# A nanobody against a bacterial PqqD family protein

The target is a small bacterial protein of the PqqD family. The site combines a run of strands, their adjoining loops and a partly hydrophobic patch against a helix. All structures and binding effects here come from computation, and experiments might show something different.

Target sequence: MEFKKNVQVRKEKFGTVIFETLKEKVFVTNETGAEIIERLKEKKTPDVIVNELASLYGASKEAIANDVNCFIENMIDQEVLAR

Starting nanobody: EVQLVESGGGLVQPGGSLRLSCAASGRISSNLVFAWFRQAPGQEREFVAGIGWAGDFTLYADSVRGRFTNSRDNSKNTLYLQMNSLRAEDTAVYYCAAFRLSPHVRPLDSGRADYWGQGTLVTVSS

Backbone model:
Amino acid sequence: MEFKKNVQVRKEKFGTVIFETLKEKVFVTNETGAEIIERLKEKKTPDVIVNELASLYGASKEAIANDVNCFIENMIDQEVLAR
Amino acid sequence: EVQLVESGGGLVQPGGSLRLSCAASGRISSNLVFAWFRQAPGQEREFVAGIGWAGDFTLYADSVRGRFTNSRDNSKNTLYLQMNSLRAEDTAVYYCAAFRLSPHVRPLDSGRADYWGQGTLVTVSS
């Protein structure tokens, strides 16, 4: 999975801002979404992301996996992330 | 609940300036991002400028970049849009909007705002 070429990501205190520069679209997410985005930028797999975030938040891997998978699907639907 | 009230609109000549205000009240929290939209007659609402809770994020549509300045006074829970070098095409109803942050990716577009003000009319005409 890779970010689309016309996508820029900027970390902010509230989370992350995502710029899609071709159609001039802006997206936002909170700090949890920002943690997922950081790990996607590092080319980590969903399984690695789930393990790290479950440890970070002290949450079940099942709940985190649902959140991570939904986040990734949402980014693909928004044409921010490519399969 | 969040309430947004815009003010500062009016009639101005081309090349003139106006400053719009958006007073925010209610359950204001750091999980909100604010944006200005505008709607010209017969057009859809379009994004104008965005600003984060503490003023740590600003973004402008290309059509207004360099002419409009977005800002926030946290002590007054008030957003400002300073509009300079106004043109006839800037004529529109200007709306303040708020977006609630979530762990999902949320577009900052008119279909996704959680709260809207009632709008303030800006007319640029000689």
């Amino acid at each position: 999975m890779e970010f689309k070429k016309n996508v820029q990501v900027r970390k902010e205190k509230f989370g992350t801002v995502i710029f899609e520069t071709l159609k001039e679209k802006v997206f936002v997410t909170n700090e949890t979404g920002a943690e997922i985005i950081e790990r996607l930028k590092e080319k980590k797999t969903p399984d690695v992301i789930v393990n790290e975030l479950a440890s970070l938040y002290g949450a079940s891997k099942e709940a985190i996996a649902n959140d991570v998978n939904c986040f990734i699907e949402n980014m693909i639907d928004q044409e921010v992330l490519a399969r | 609940e969040v309430q947004l009230v815009e003010s500062g609109g009016g009639l101005v000549q081309p090349g003139g300036s106006l400053r719009l205000s958006c007073a925010a009240s209610g359950r204001i929290s750091s999980n909100l991002v604010f944006a200005w939209f505008r709607q010209a007659p017969g057009q859809e609402r379009e994004f104008v400028a965005g600003i984060g809770w503490a003023g740590d994020f600003t973004l402008y549509a290309d059509s207004v970049r360099g002419r409009f300045t977005n800002s926030r006074d946290n002590s007054k829970n008030t957003l400002y849009l300073q509009m300079n070098s106004l043109r006839a095409e800037d004529t529109a109803v200007y709306y303040c909007a708020a977006f609630r942050l979530s762990p999902h990716v949320r577009p900052l577009d008119s279909g996704r705002a959680d709260y809207w003000g009632q709008g303030t009319l800006v007319t640029v005409s000689s």

Numbering is sequential along each chain, without an antibody scheme, and edits always refer to the binder. Initially, CDR3 lays its backbone along target V26 to N30 and puts V105 against target I18, F27, F71 and M75. Binder V33, F57 and L101 gather around target F14. Each round edits the best design so far, the parent sequence.

## CDR3 along the strand and helix

Round 1 tests V33I + S102V for its effect on binding, and the prediction is favorable. In CDR1, isoleucine lies against target F14 as valine did, while V102 keeps the backbone hydrogen bonds to target T29 and N30. Binder H104 gains contact with target N74, and P103 loses its bond to target T29. Valine may suit the extended backbone, but either edit could be responsible. Both carry forward.

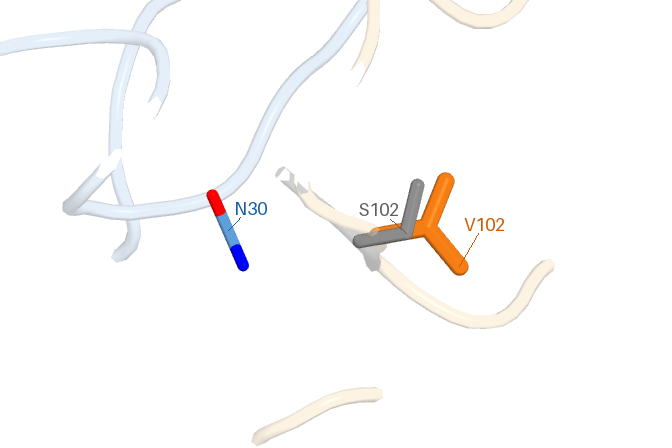
S102V beside target N30, with the old side chain gray, the new one orange and target residues blue. Here and below, any dashes link polar atoms that lie close in one sampled model; a bond that most other predictions lack is treated as absent in the text.

In round 2, the predicted binding outcome for H104N + V105P is a gain over the parent sequence. N104 gives up a backbone bond to target T29 but hydrogen-bonds to N74 and touches C70 in the target helix. P105 trades some of valine's packing for contact with target T29, retaining I18, F71 and M75. Its ring may also stiffen the loop usefully. The pair is kept.

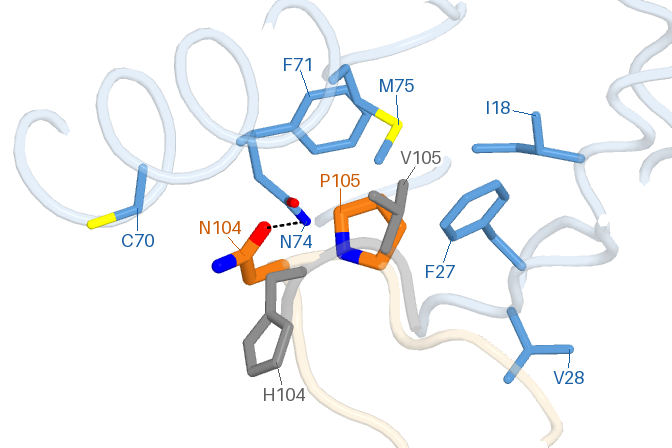
V105P and H104N among target I18, F27, C70, F71, N74 and M75.

Once N104P + P105A is made in round 3, the modelled interaction is severely undermined. The binder cannot be placed reliably, so there are no new contacts to read. Proline lacks the amide that could bond to target N74, and alanine offers the hydrophobic patch less surface. The parent sequence stays.

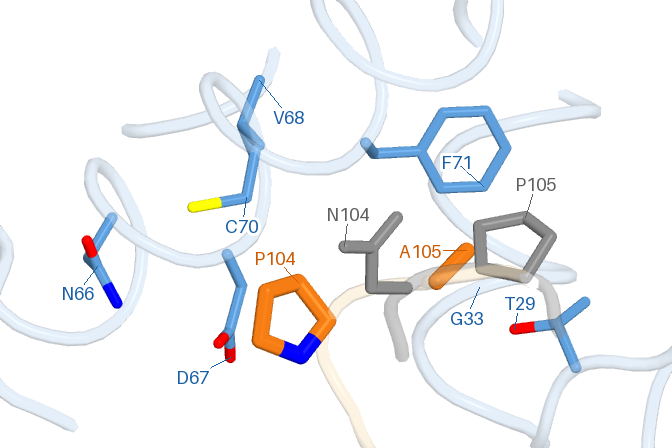
P105A and N104P laid onto the earlier design's pose, near target T29, D67, C70 and F71.

In round 4's I33D + D56E + P103R variant, predicted binding is far weaker than in the parent sequence. Again no dependable pose emerges. Aspartate puts a charge where isoleucine met target F14, glutamate preserves the negative charge near target E12, and arginine adds bulk near target N30 and T32. Any could contribute, and none is kept.

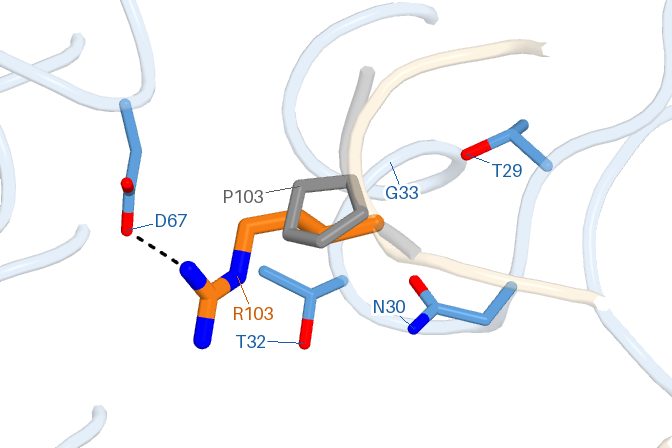
P103R with target T29, N30, T32, G33 and D67.

Round 5 evaluates G55S + P103G, and the computed call on binding is favorable. S55 gives CDR2 a contact with target F14 that glycine lacked. G103 keeps the backbone bond to target T29 while shedding proline's contacts with target N30, T32 and D67. Contacts from binder F57 to target R10 and binder N104 to target C70 also go. The serine contact or glycine's backbone freedom may outweigh these losses. Both edits join the parent sequence.

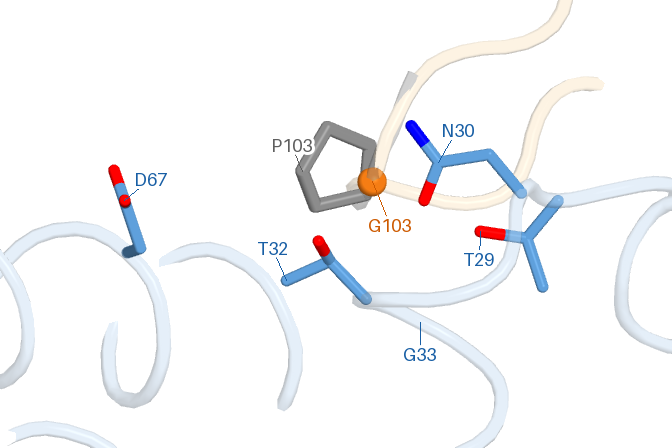
P103G beside target T29, N30, T32 and D67.

## The F14 loop and the F71 patch

For I33L + A54Y + P105Q in round 6, the expected binding outcome is a large loss. The complex is too uncertain to interpret. Binder A54 only grazed target K13, and tyrosine needs much more room, while glutamine brings a polar amide to the position facing target I18, F71 and M75. These edits are dropped.

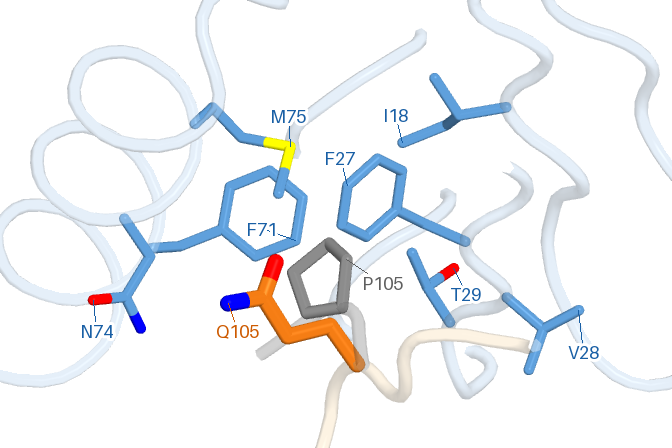
P105Q with target I18, F27, F71, N74 and M75.

With L101I + V102R + P105A in round 7, the predicted interaction is greatly weakened. I101 loses leucine's contact with target V28, whereas R102 preserves its backbone bonds. A105 merely brushes the patch that proline filled, and neither it nor N104 bonds to target N74. That loosening is a plausible cause, though it is not isolated. The parent sequence stands.

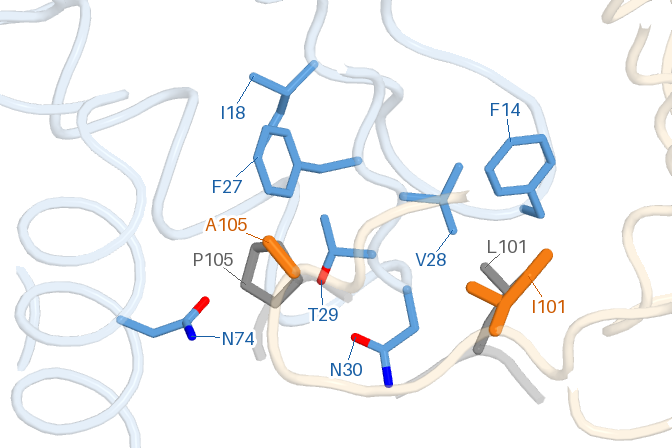
P105A and L101I against target F14, I18, V28, T29 and N74.

Round 8's I33V + L59W + P105Y variant is predicted to bind far more weakly than the parent sequence, and is discarded. No trustworthy arrangement is found. Valine at binder position 33 was accommodated at the start, so suspicion falls on the large rings: tryptophan where leucine met target V26, and tyrosine where proline fitted against target F71 and M75.

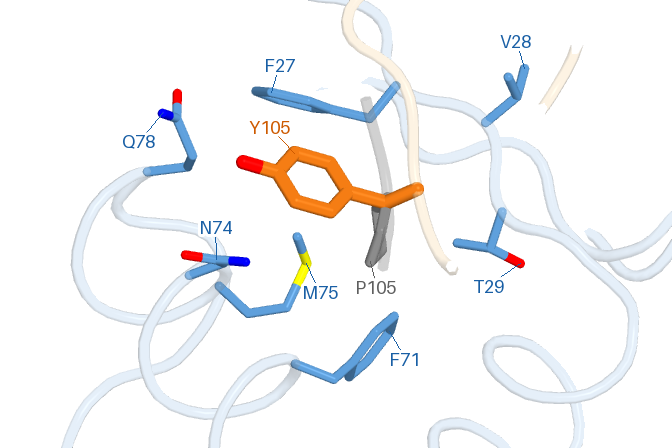
P105Y near target F27, F71, N74, M75 and Q78.

## The strand face and its margins

S55P + L108F is assessed in round 9, and the binding prediction is unfavorable. P55 loses serine's contact with target F14. F108 keeps the backbone bond to target V26 and now rests on both V26 and V28. The extra packing evidently does not rescue the pair, perhaps because proline constrains CDR2. Neither edit is retained.

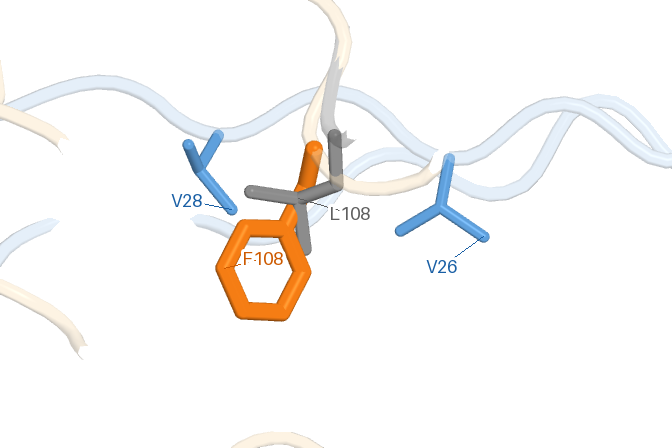
L108F over target V26 and V28.

In round 10, the computed binding outcome for F57M + L59E is a large loss. F57 lay across target E12, F14 and V17, whereas methionine only skims target R10 and E12. E59 forms a salt bridge with target R10, but also sits against hydrophobic target F19 and V26. Lost aromatic packing and the cost of desolvating a carboxylate could both matter. The parent sequence is unchanged.

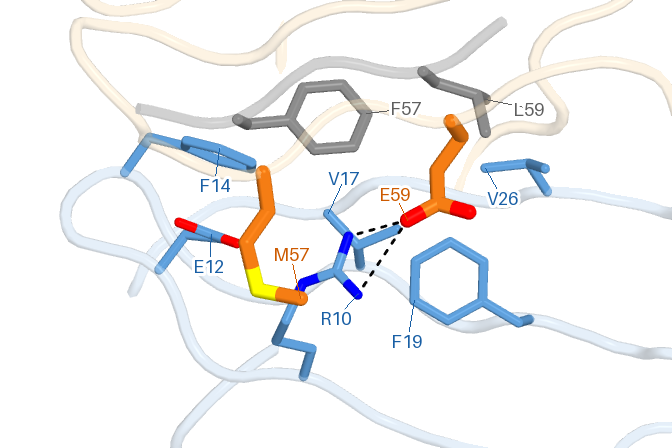
F57M and L59E with target R10, E12, F14, V17, F19 and V26.

Once S30N + P105V is made in round 11, the modelled interaction is badly undermined. Binder position 30 loses a faint contact with target F14. V105 still reaches target F71 and M75, but loses target I18 and the bond to N74. The CDR3 backbone bonds rearrange: V102 and G103 release the target, and N104 bonds to target N30 instead. Proline may help hold this version of the loop in register. The pair is dropped.

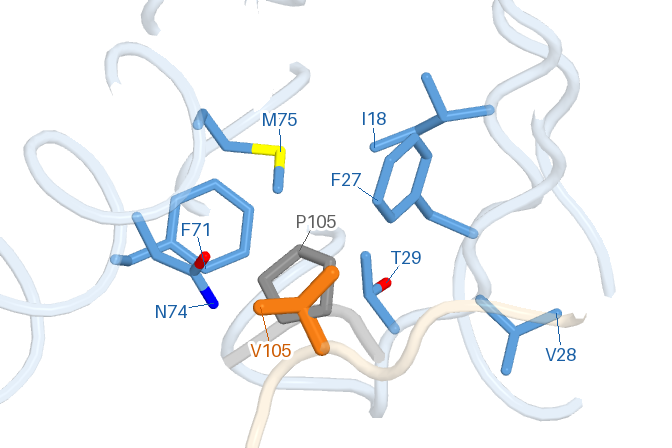
P105V among target I18, F27, T29, F71, N74 and M75.

In round 12's S55K + L101G + R106K variant, binding is expected to be much weaker than in the parent sequence. K106 preserves the backbone bond to target V28, but glycine removes leucine's packing along that strand. Binder positions 55, 57 and 101 all lose hold of target F14, suggesting that the cluster around this ring has come apart. Nothing carries forward.

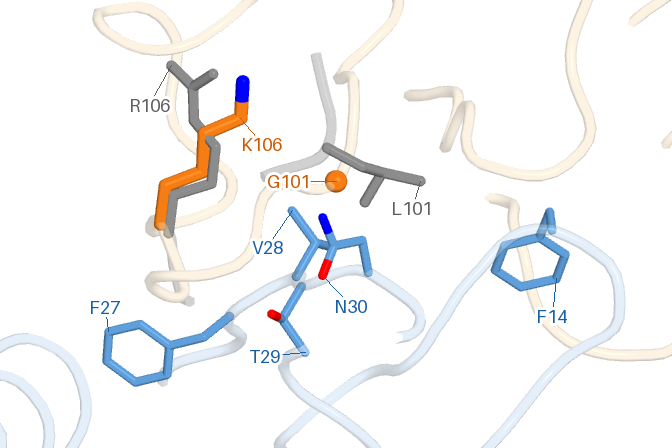
L101G and R106K alongside target F14, F27, V28, T29 and N30.

## CDR3 from target K25 to the helix

Round 13 tests P107E + S110A, and the predicted effect on binding is neutral. E107 maintains proline's contact with target F27 and adds target K25, without a salt bridge appearing. Binder position 110 makes no lasting contact as either serine or alanine. The parent sequence is retained.

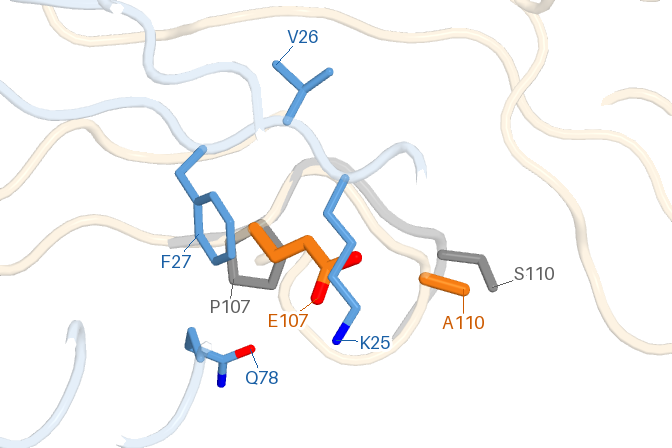
P107E and S110A with target K25, V26, F27 and Q78.

The modelled binding outcome for L101I + N104F, in round 14, is a large loss. I101 again lets go of target V28. F104 reaches target C70 and F71 but gives up the hydrogen bond to N74, while P105 shifts off target I18 and T29, and G103 loses its backbone bond. The new ring may be displacing the loop, although isoleucine could share the blame. Both are set aside.

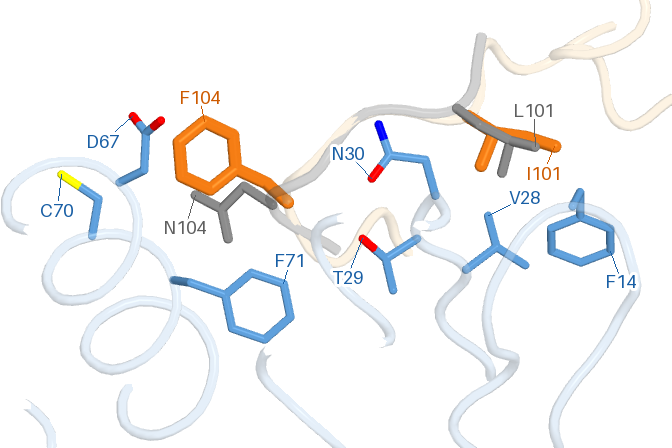
L101I and N104F near target F14, V28, T29, C70 and F71.

Once P107E + G111S + R112E is made in round 15, the predicted interaction is strengthened. E107 again touches target K25 and F27, while binder positions 111 and 112 make no persistent contact before or after. The contacts do not explain the difference from round 13; a more negative charge or altered loop shape might. All three edits enter the parent sequence.

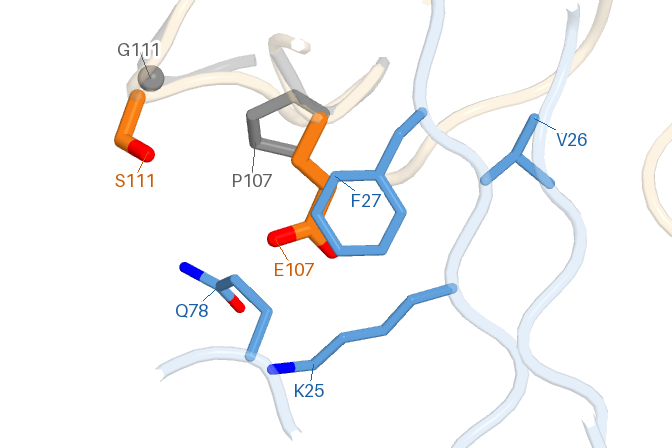
P107E and G111S with target K25, V26, F27 and Q78.

## Around target V28 and T29

Round 16's I33F + L101F + G103A variant has far weaker computed binding than the parent sequence, and is not kept. Its placement is unreliable. Both phenylalanines replace side chains that met target F14, so they may crowd each other, and alanine could restrict the backbone that bonded to target T29.

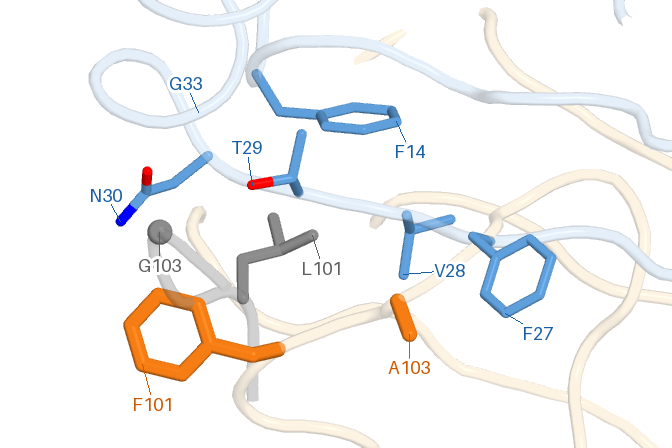
L101F and G103A laid onto the earlier design's pose, beside target F14, V28, T29 and N30.

L101A + N104D is evaluated in round 17, and the binding prediction is neutral. A101 retains target T29 and N30 but loses F14 and V28. Binder S55 and I33 pick up those residues, respectively, which may compensate. D104 hydrogen-bonds to target N74 just as the similarly shaped asparagine did. The parent sequence keeps L101 and N104.

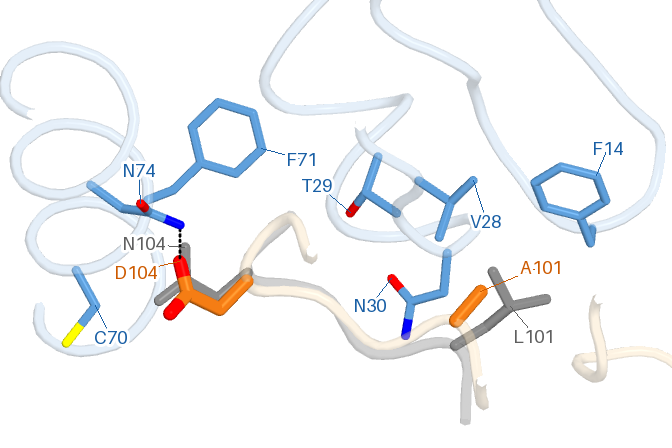
L101A and N104D with target F14, V28, T29, N30 and N74.

For G103R + P105A in round 18, the predicted binding outcome is a heavy loss. Position 103 leaves target T29, and its arginine ends up beside the likewise positive target K25. A105 abandons the hydrophobic patch and scarcely reaches target V28, while L101 and V102 also lose target T29. This looks like a displaced loop, and the edits are dropped.

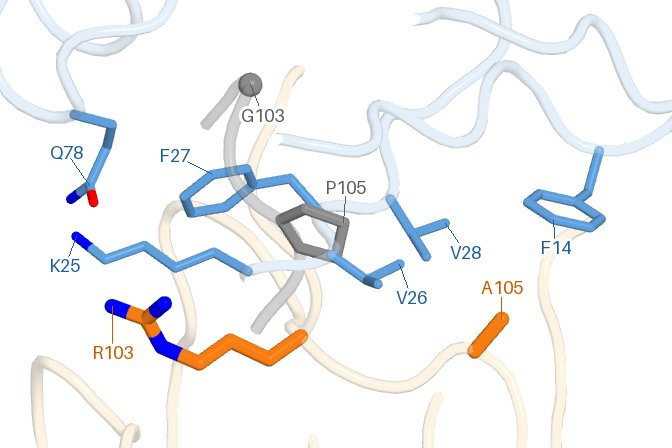
P105A and G103R, with the old binder laid onto the new pose, near target K25, F27 and V28.

With I33L + L108T in round 19, the expected interaction is sharply weakened. L33 keeps target F14 and adds V28. T108 preserves the backbone pairing with target V26 and adds both packing and a hydrogen bond there. The contacts offer no explanation for so large a loss, and the parent sequence stays.

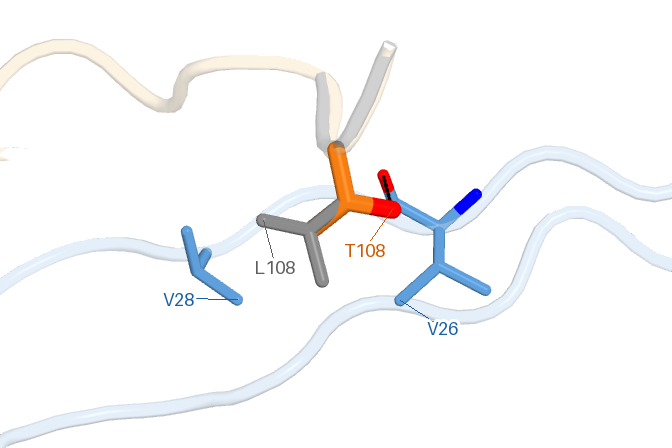
L108T beside target V26 and V28.

## The whole interface

The best design is the one from round 15, with far better predicted binding than the start and a confidently modelled interface. It carries V33I + G55S + S102V + P103G + H104N + V105P + P107E + G111S + R112E.

Final sequence: EVQLVESGGGLVQPGGSLRLSCAASGRISSNLIFAWFRQAPGQEREFVAGIGWASDFTLYADSVRGRFTNSRDNSKNTLYLQMNSLRAEDTAVYYCAAFRLVGNPRELDSSEADYWGQGTLVTVSS

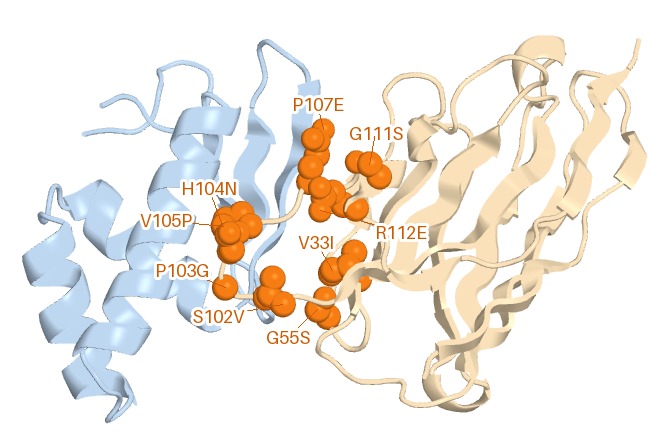
The final complex, with the target pale blue, the binder pale orange and side chains that differ from the start as orange spheres.

The predictions favor a CDR3 whose backbone, at positions 102, 103, 106 and 108, hydrogen-bonds along target V26 to N30. Since edits always came in groups, individual side-chain preferences remain inferences. The most consistent is proline at 105, against target I18, F71 and M75: every variant replacing it, whether with alanine, valine, glutamine or tyrosine, fares far worse. Beside it, the favored loop has valine at 102, glycine at 103 and a compact partner for target N74 at 104, asparagine or perhaps aspartate.

Around target F14, the predictions favor binder I33, a small serine at 55, aromatic F57 and L101, although alanine at 101 is tolerated in one pairing. Leucines at 59 and 108 suit target V26 and V28, and glutamate at 107 is favored together with S111 and E112. The changes to avoid are bulky rings at these aliphatic positions, charged or polar groups on the hydrophobic contacts, and any added contact that costs CDR3 its backbone pairing with the target strand.